# Substitutions in a minibinder against a putative YcfH-like deoxyribonuclease

The target is a putative deoxyribonuclease similar to YcfH, type 4, from Alphaproteobacteria.

Target sequence: MGLDAGPRFYRSFETQKEVFERVLTACARAGDKVLTIHSVRSAKAVLDMIEQHLPPQQGTAVMHWFTGSASEARRAVDMGCYFSVNHEMLANPKHAALVKNLPLDRLLTETDGPFTALGERPAKPSDVRTAISKLALLLERSEDVVAELLIANLKRLLSLRT

Starting minibinder: MSYEELREELLEILEEMKEELKENGIEFPIYDADGKPIPFSDPEEIRKEAGYNPMIRIITSEAIAEFYLVGGKLYLILERR

This is the structural model for those sequences.
Amino acid sequence: MGLDAGPRFYRSFETQKEVFERVLTACARAGDKVLTIHSVRSAKAVLDMIEQHLPPQQGTAVMHWFTGSASEARRAVDMGCYFSVNHEMLANPKHAALVKNLPLDRLLTETDGPFTALGERPAKPSDVRTAISKLALLLERSEDVVAELLIANLKRLLSLRT
Amino acid sequence: MSYEELREELLEILEEMKEELKENGIEFPIYDADGKPIPFSDPEEIRKEAGYNPMIRIITSEAIAEFYLVGGKLYLILERR
Repeated sequence: MGLDAGPRFYRSFETQKEVFERVLTACARAGDKVLTIHSVRSAKAVLDMIEQHLPPQQGTAVMHWFTGSASEARRAVDMGCYFSVNHEMLANPKHAALVKNLPLDRLLTETDGPFTALGERPAKPSDVRTAISKLALLLERSEDVVAELLIANLKRLLSLRT
Repeated sequence: MSYEELREELLEILEEMKEELKENGIEFPIYDADGKPIPFSDPEEIRKEAGYNPMIRIITSEAIAEFYLVGGKLYLILERR
């Protein structure tokens, strides 16, 4: 099982995989780094490469918009991964159910404003507020508590080192 | 790892792969977030075209590095933290 690629992009896919593998290997030597990985349809292959090249003591991966299986999610959690979610992901009941079962201390959301690089599309303040509101309902906590959790999680992630 | 050290390692990777990137039609302009693009685009325009969805984002204590694939071109945007 490889990374997600349509038939007409197969050669570009192998090059993308090689770039990813090389970058991941270089970052593992440096320690104290965070990778945000967009892994909608290639969760197994991405987790295999993270396990091979970025063990938990050498860095931390953030799975952006993770929609893999429950077992793949458990694997990612065991490897130390964080999960970045947005309001569109939370609108899907199946994906929301997956998010509800993730450890609270591993959840992240898109940062405020379109000038941070965490969202799949421009992150508007209203989109971030909507994600917090949906998470609050999903997790049965106040919006203030969810916002504090997300900020604490992000601070912990950014302070990690090998 | 300092910003300068990460920049050098990423540039070395890209240089080592440049023929393979070129063979697959992937141009590889490099942007310094301090505003010296290679080539022709504002880093923020690249982010907008990609929907703020990088292929890879690396955040270290000193730097943020992002790779975007936009229009068949691979862009590196590197910022000091």

All structures and binding effects described here come from computation, and none has been measured.

## Tyrosine 52 to phenylalanine, serine 61 to glutamate

The starting binder is the first template, the best design so far, against which substitutions are compared. Its loop residue Tyr52 rests against target Arg121, and its Ser61 grazes target Asp32. Removing the tyrosine hydroxyl and adding the acid leaves predicted affinity about level. The complex cannot be modelled reliably, so the new contacts are unknown, and the template stays.

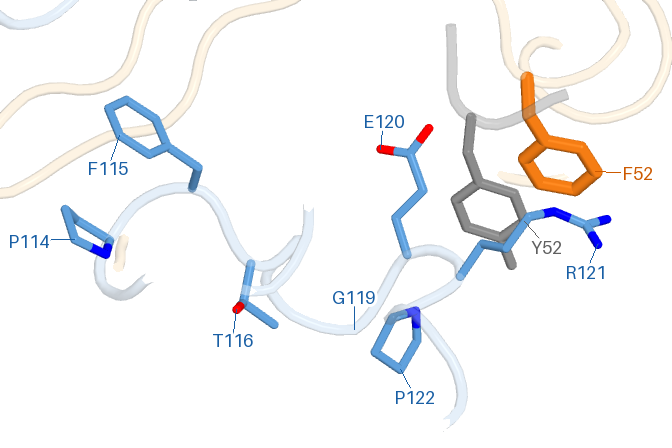
Tyrosine 52 to phenylalanine near target Glu120, Arg121 and Pro122, with the old side chain gray, the new one orange and target residues blue. Dashes in these pictures mark polar contacts in a single prediction; only those that persist from model to model count as bonds in the text.

## Glutamate 20 to leucine, isoleucine 59 to phenylalanine

Binder Glu20, on the first helix, lies near the like-charged target Glu18. Binder Ile59, on the second strand, forms a backbone hydrogen bond with target Val34. Computed binding goes down, and both substitutions are dropped. No dependable pose emerges. An aromatic ring might crowd the paired strands, but the leucine could also be responsible.

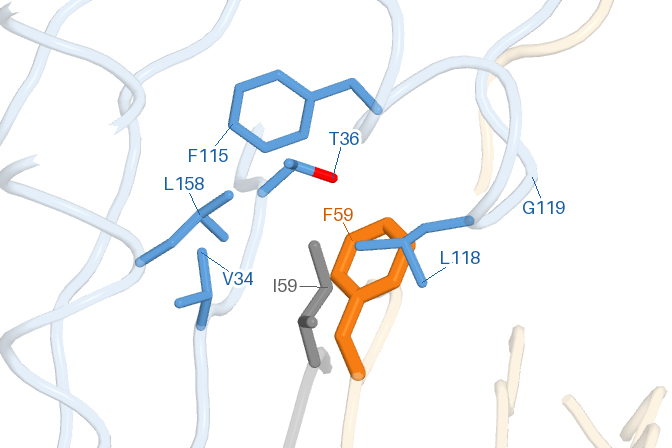
Isoleucine 59 to phenylalanine, with target Val34, Thr36 and Leu118.

## Glycine 51 to valine, threonine 60 to tyrosine

Both substitutions add bulk. Binder Gly51, in a loop, has no lasting target contact, while Thr60 on the second strand brushes target Asp32 and Lys33. The design ranks lower and is set aside. Its placement is uncertain, so lost loop flexibility and crowding by tyrosine are only possible explanations.

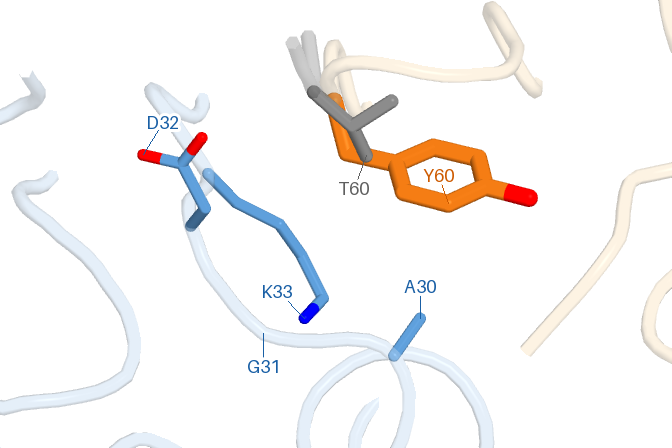
Threonine 60 to tyrosine, with target Asp32 and Lys33.

## Asparagine 24 to histidine, isoleucine 58 to threonine

Asn24 on the binder's first helix hydrogen-bonds to target Thr15. Ile58 on its second strand lies against target Val23, Cys27 and Leu35. Predicted binding is essentially unchanged, and the template stands. With no trustworthy pose, this is weak evidence that the hydrophobic patch accepts a hydroxyl group.

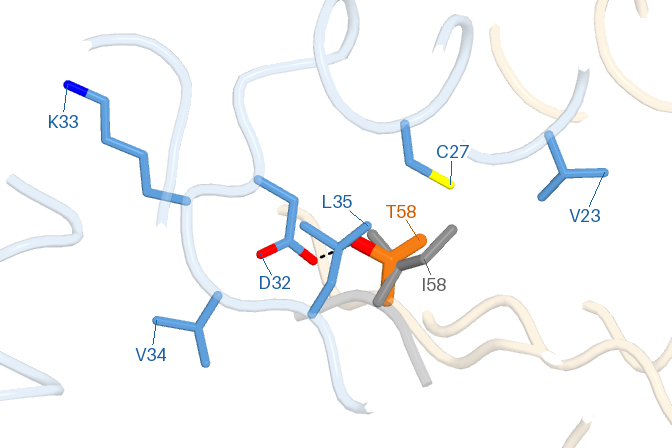
Isoleucine 58 to threonine, with target Val23, Cys27 and Leu35.

## Isoleucine 26 to histidine, isoleucine 59 to valine

The binder's loop residue Ile26 touches target Thr15, and its Ile59 pairs with the backbone of target Val34. The design ranks about level and is not adopted. Valine suits a strand and could keep the backbone bond, but the modelled arrangement is too uncertain to confirm this.

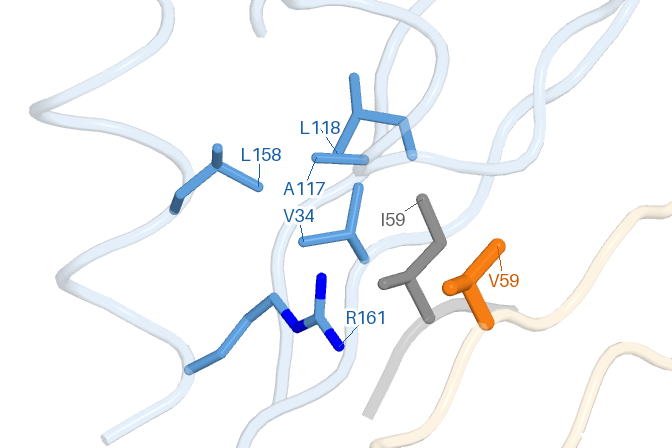
Isoleucine 59 to valine, with target Val34, Ala117 and Leu118.

## Asparagine 24 to arginine, isoleucine 58 to valine

This design lengthens the binder side chain that bonds to target Thr15 and shortens the one covering target Val23, Cys27 and Leu35. Computed binding holds steady, so the template remains.

In a shifted pose, Arg24 keeps the Thr15 bond, forms a salt bridge with target Glu18, and touches target Glu14, hydrogen-bonding to its backbone. Val58 contacts target Cys27, Lys33 and Leu35 but misses Val23. The polar gains may be offset by lost packing, or may be worth little when exposed to water.

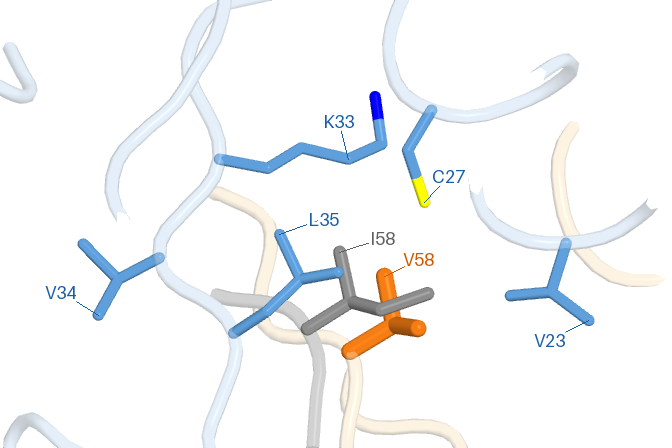
Isoleucine 58 to valine, with target Val23, Cys27, Lys33 and Leu35.

## Glutamate 20 to tryptophan, serine 61 to asparagine

Binder Glu20 sits near the negative charge of target Glu18, and binder Ser61 only skims target Asp32. Predicted affinity scarcely moves, and neither substitution is kept.

The pose shifts, with Trp20 lying across target Thr15, Glu18 and Val19 and Asn61 just reaching target Arg161. Binder Met1, Ile13 and Leu74 gain packing. However, binder Glu9 and Glu16 lose their salt bridges to target Arg29 and Arg22, and binder Leu10 leaves target Val23. The gains and losses appear to cancel.

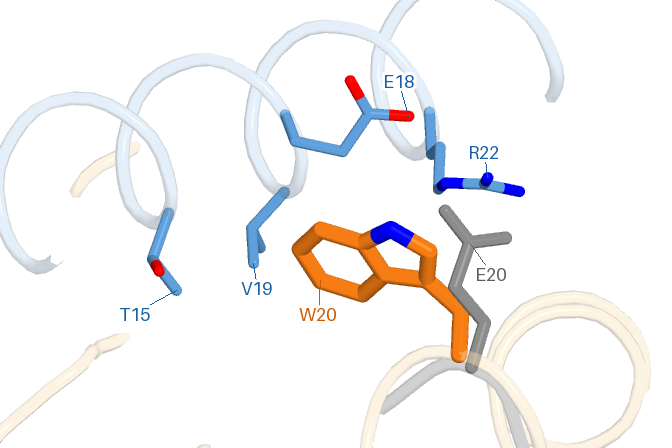
Glutamate 20 to tryptophan, with the old binder laid onto the new pose beside target Thr15, Glu18, Val19 and Arg22.

## Tyrosine 52 to phenylalanine, isoleucine 58 to glutamate

Binder Tyr52 contacts target Arg121, and binder Ile58 covers target Val23, Cys27 and Leu35. The pair is computed to be unfavorable and is discarded. No reliable structure results. Glutamate is the likelier cause, since burying a charge against nonpolar residues is costly and Phe52 appeared earlier in a neutral design.

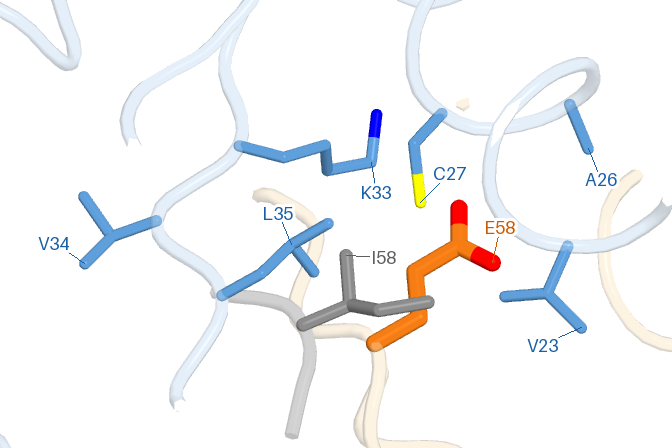
Isoleucine 58 to glutamate, with target Val23, Cys27 and Leu35.

## Alanine 33 to serine, leucine 69 to phenylalanine

Binder Ala33 lies in a loop without steady target contact, and Leu69, on the third strand, only just reaches target Gln16. Predicted affinity rises, and this design becomes the template.

Phe69 now packs against Gln16, while Ser33 remains off the interface. The larger ring plausibly fills space beside the target helix, although its effect is not separated from the serine's.

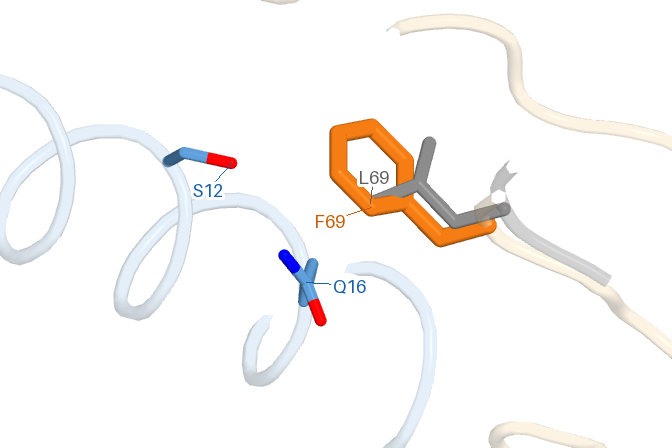
Leucine 69 to phenylalanine, with target Ser12 and Gln16.

## Isoleucine 26 to threonine, proline 54 to threonine

In the new template, binder Ile26 rests on target Ser12 and Thr15, and the loop residue Pro54 lightly touches target His38. With threonine at both positions, predicted binding is weaker, and the template is retained. The pose is unresolved. Losing proline may loosen the approach to the second strand, though a contribution from Thr26 cannot be excluded.

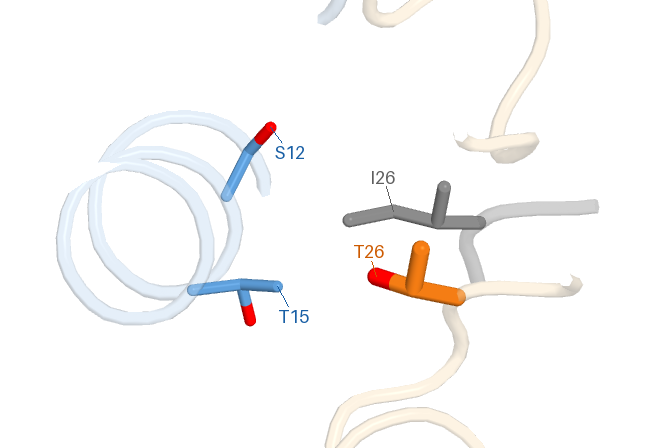
Isoleucine 26 to threonine, with target Ser12 and Thr15.

## Isoleucine 26 to valine, threonine 60 to alanine

Both side chains shrink. Binder Ile26 contacts target Ser12 and Thr15, and binder Thr60 grazes target Asp32, Lys33 and Arg161. Computed binding stays about the same, and the pair is not carried forward.

Val26 retains only a faint contact with Ser12, whereas Ala60 settles against Lys33. Binder Met55 and Ile58 gain packing, and binder Leu10 loses target Val23. Contact seems to be redistributed with no net benefit.

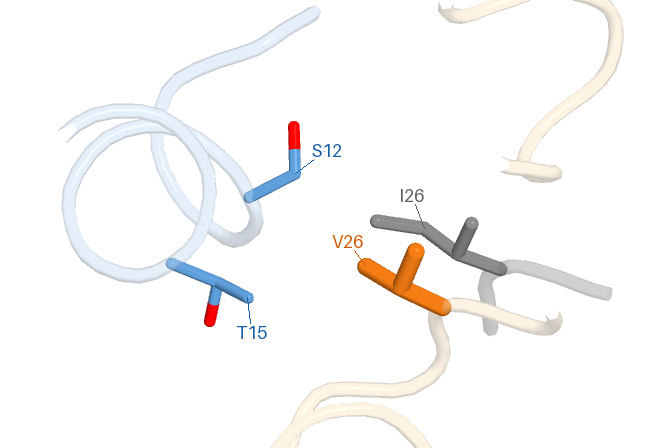
Isoleucine 26 to valine, with target Ser12 and Thr15.

## Glutamate 9 to methionine, glutamate 79 to histidine

Glu9 on the binder's first helix forms a salt bridge with target Arg29, while Glu79 on the fourth strand has no regular partner on the target. The design ranks higher and takes over as the template.

Met9 lies against target Ala26, and His79 makes no steady contact. The Arg29 bridge is gone, as is one between binder Glu44 and target Arg121. Nonpolar packing may be worth more here than exposed ion pairs, but the substitutions also remove two negative charges, and neither is tested alone.

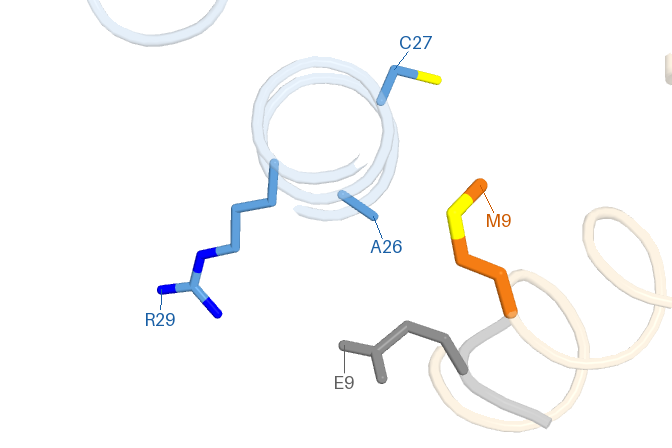
Glutamate 9 to methionine, with target Ala26, Cys27 and Arg29.

## Isoleucine 59 to valine, isoleucine 64 to leucine

Binder Ile59 leans on target Leu118 in this template, and Ile64 on the third strand has no persistent contact. Predicted affinity shows no real change, so both isoleucines stay.

Val59 keeps Leu118 and bonds to the backbone of target Val34, and Leu64 reaches target Gly119. Binder Asn53 gains a hydrogen bond to target His38, and binder Arg57 gains packing on target Thr36. Why these additions bring no benefit is unclear.

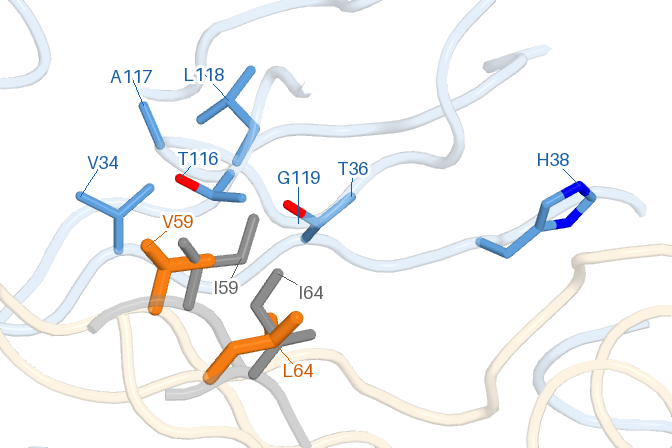
Isoleucine 59 to valine and isoleucine 64 to leucine, with target Val34, Leu118 and Gly119.

## Isoleucine 56 to valine, glycine 72 to aspartate

Ile56, on the binder's second strand, contacts target Phe20 and Leu24, while the loop residue Gly72 makes no stable contact. Computed binding goes up, and both substitutions enter the template.

Val56 keeps Phe20 and exchanges Leu24 for target Leu35; Asp72 stays clear of the target. Binder Met55 gains target Leu3 and Phe20, and binder Asn53 gains target Met1, while binder Leu10 and Ile26 lose target Val23 and Thr15. The smaller valine may let the strand seat more closely, although aspartate could also help through the binder's own loop.

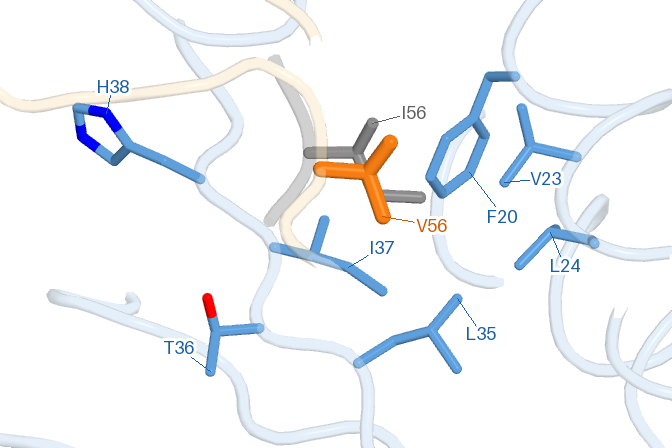
Isoleucine 56 to valine, with target Phe20, Leu24 and Leu35.

## Isoleucine 13 to valine, threonine 60 to serine

Ile13 on the binder's first helix touches target Arg22 and Val23. Binder Thr60 rests on target Lys33 and makes a hydrogen bond to target Arg161 involving the backbone. Trimming a methyl group from each is computed to be favorable, and the result is the next template.

Val13 keeps only Arg22, and Ser60 only Lys33. Binder Met9 extends to target Cys27, and binder Phe67 loses target Val19. Binder Arg81 is no longer near the like-charged target Arg161. Better helix seating or reduced repulsion may explain the gain, which cannot be assigned to either substitution.

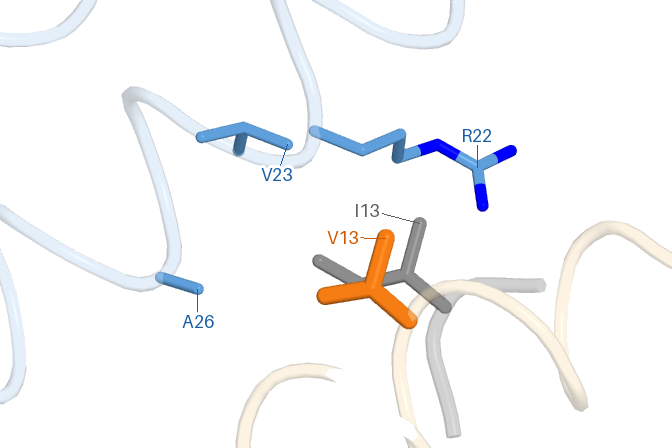
Isoleucine 13 to valine, with target Arg22, Val23 and Ala26.

## Serine 41 to lysine, isoleucine 58 to valine

The binder's loop residue Ser41 has no steady target contact, and its Ile58 now covers target Val23, Cys27 and Lys33. The design ranks alongside the template and does not replace it.

Lys41 finds no partner, and Val58 again falls short of Val23. Binder Met9 loses target Cys27, while binder Ala50 gains a backbone hydrogen bond with target Met1. As before, valine appears tolerable at position 58.

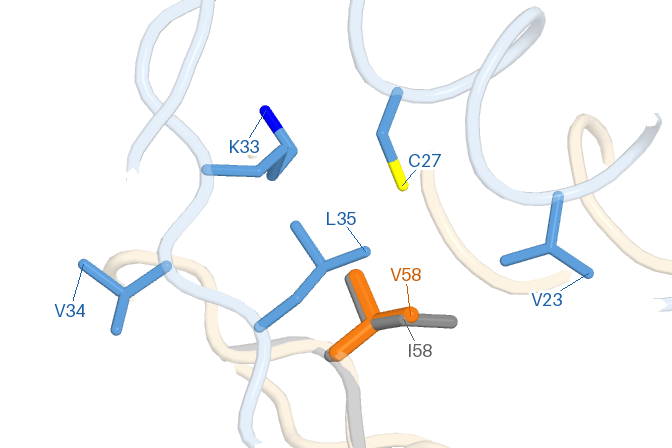
Isoleucine 58 to valine, with target Val23, Cys27 and Lys33.

## Glutamate 12 to lysine, asparagine 53 to glutamate

Glu12, on the binder's first helix, does not engage the target. The loop residue Asn53 touches target Met1 and His38, hydrogen-bonds to His38, and pairs with the backbone of target Gly2. Predicted binding is neither stronger nor weaker, and the template is kept.

Lys12 also makes no contact. Glu53 keeps Met1 and Gly2 but loses His38. New contacts from binder Ile58 to target Leu35 and binder Ser60 to target Arg161 may compensate, although binder Arg81 again approaches that arginine.

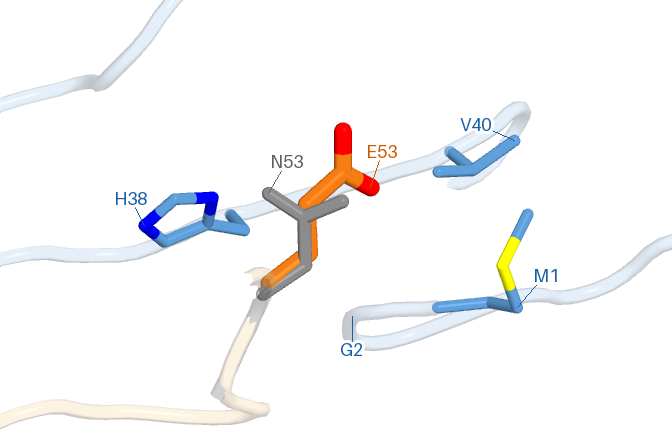
Asparagine 53 to glutamate, with target Met1, Gly2 and His38.

## Alanine 50 to valine, phenylalanine 67 to tyrosine

Ala50, on the binder's second helix, makes glancing contact with target Met1, and Phe67 on the third strand sits against target Val23. Predicted affinity falls sharply, and the design is rejected.

Val50 has no steady contact, Tyr67 touches target Val19 and Val23, and binder Met55 gains target Gly2. The contacts alone do not explain so large a drop. The hydroxyl may be buried without a partner, or the branched valine may disturb its helix.

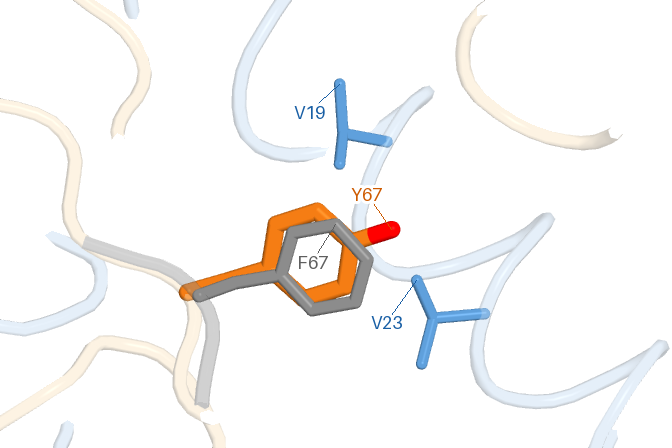
Phenylalanine 67 to tyrosine, with target Val19 and Val23.

## The final design and what the target wants

The best design is the template produced by isoleucine 13 to valine and threonine 60 to serine. It also carries Met9, Ser33, Val56, Phe69, Asp72 and His79. Its predicted binding is far stronger than that of the starting binder, and its interface is modelled with confidence.

Final sequence: MSYEELREMLLEVLEEMKEELKENGIEFPIYDSDGKPIPFSDPEEIRKEAGYNPMVRIISSEAIAEFYFVGDKLYLILHRR

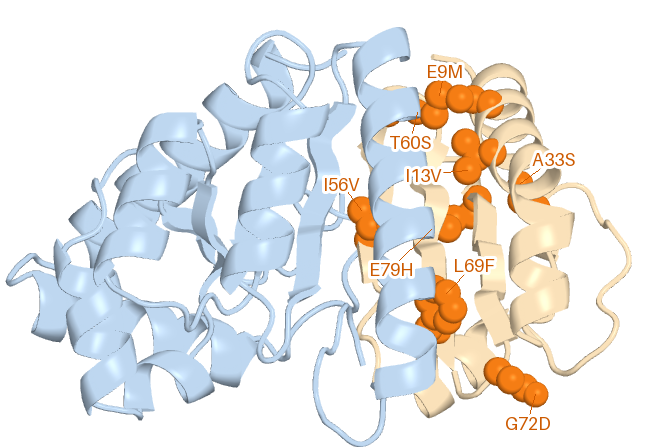
The whole final complex, with the target pale blue, the binder pale orange and side chains that differ from the start as orange spheres.

The predictions favor a binder strand that pairs with the target's own, with backbone bonds from binder Arg57 to target Thr36 and from binder Ile59 to target Val34. Nonpolar binder side chains surround this pairing. Met55 and the compact Val56 meet target Phe20, isoleucine or valine at 58 covers target Cys27, and either residue at 59 meets target Leu118. A small residue suits position 60, beside target Lys33, and binder Asn53 holds the target's N-terminus through a backbone bond.

Along the target helix from Thr15 to Cys27, the predictions favor hydrophobic cover from binder Met9, Val13, Met17, Phe67, Phe69 and Leu74. Extra polar contacts at position 24 and a large ring at 20 bring no computed gain.

Because every substitution is tested with a partner, the cautions are inferences. The predictions disfavor a charge at binder position 58, aromatic bulk at 59 or 60, and replacement of Gly51 or Pro54 in the loop before the pairing strand. They weigh most heavily against valine at 50 combined with tyrosine at 67.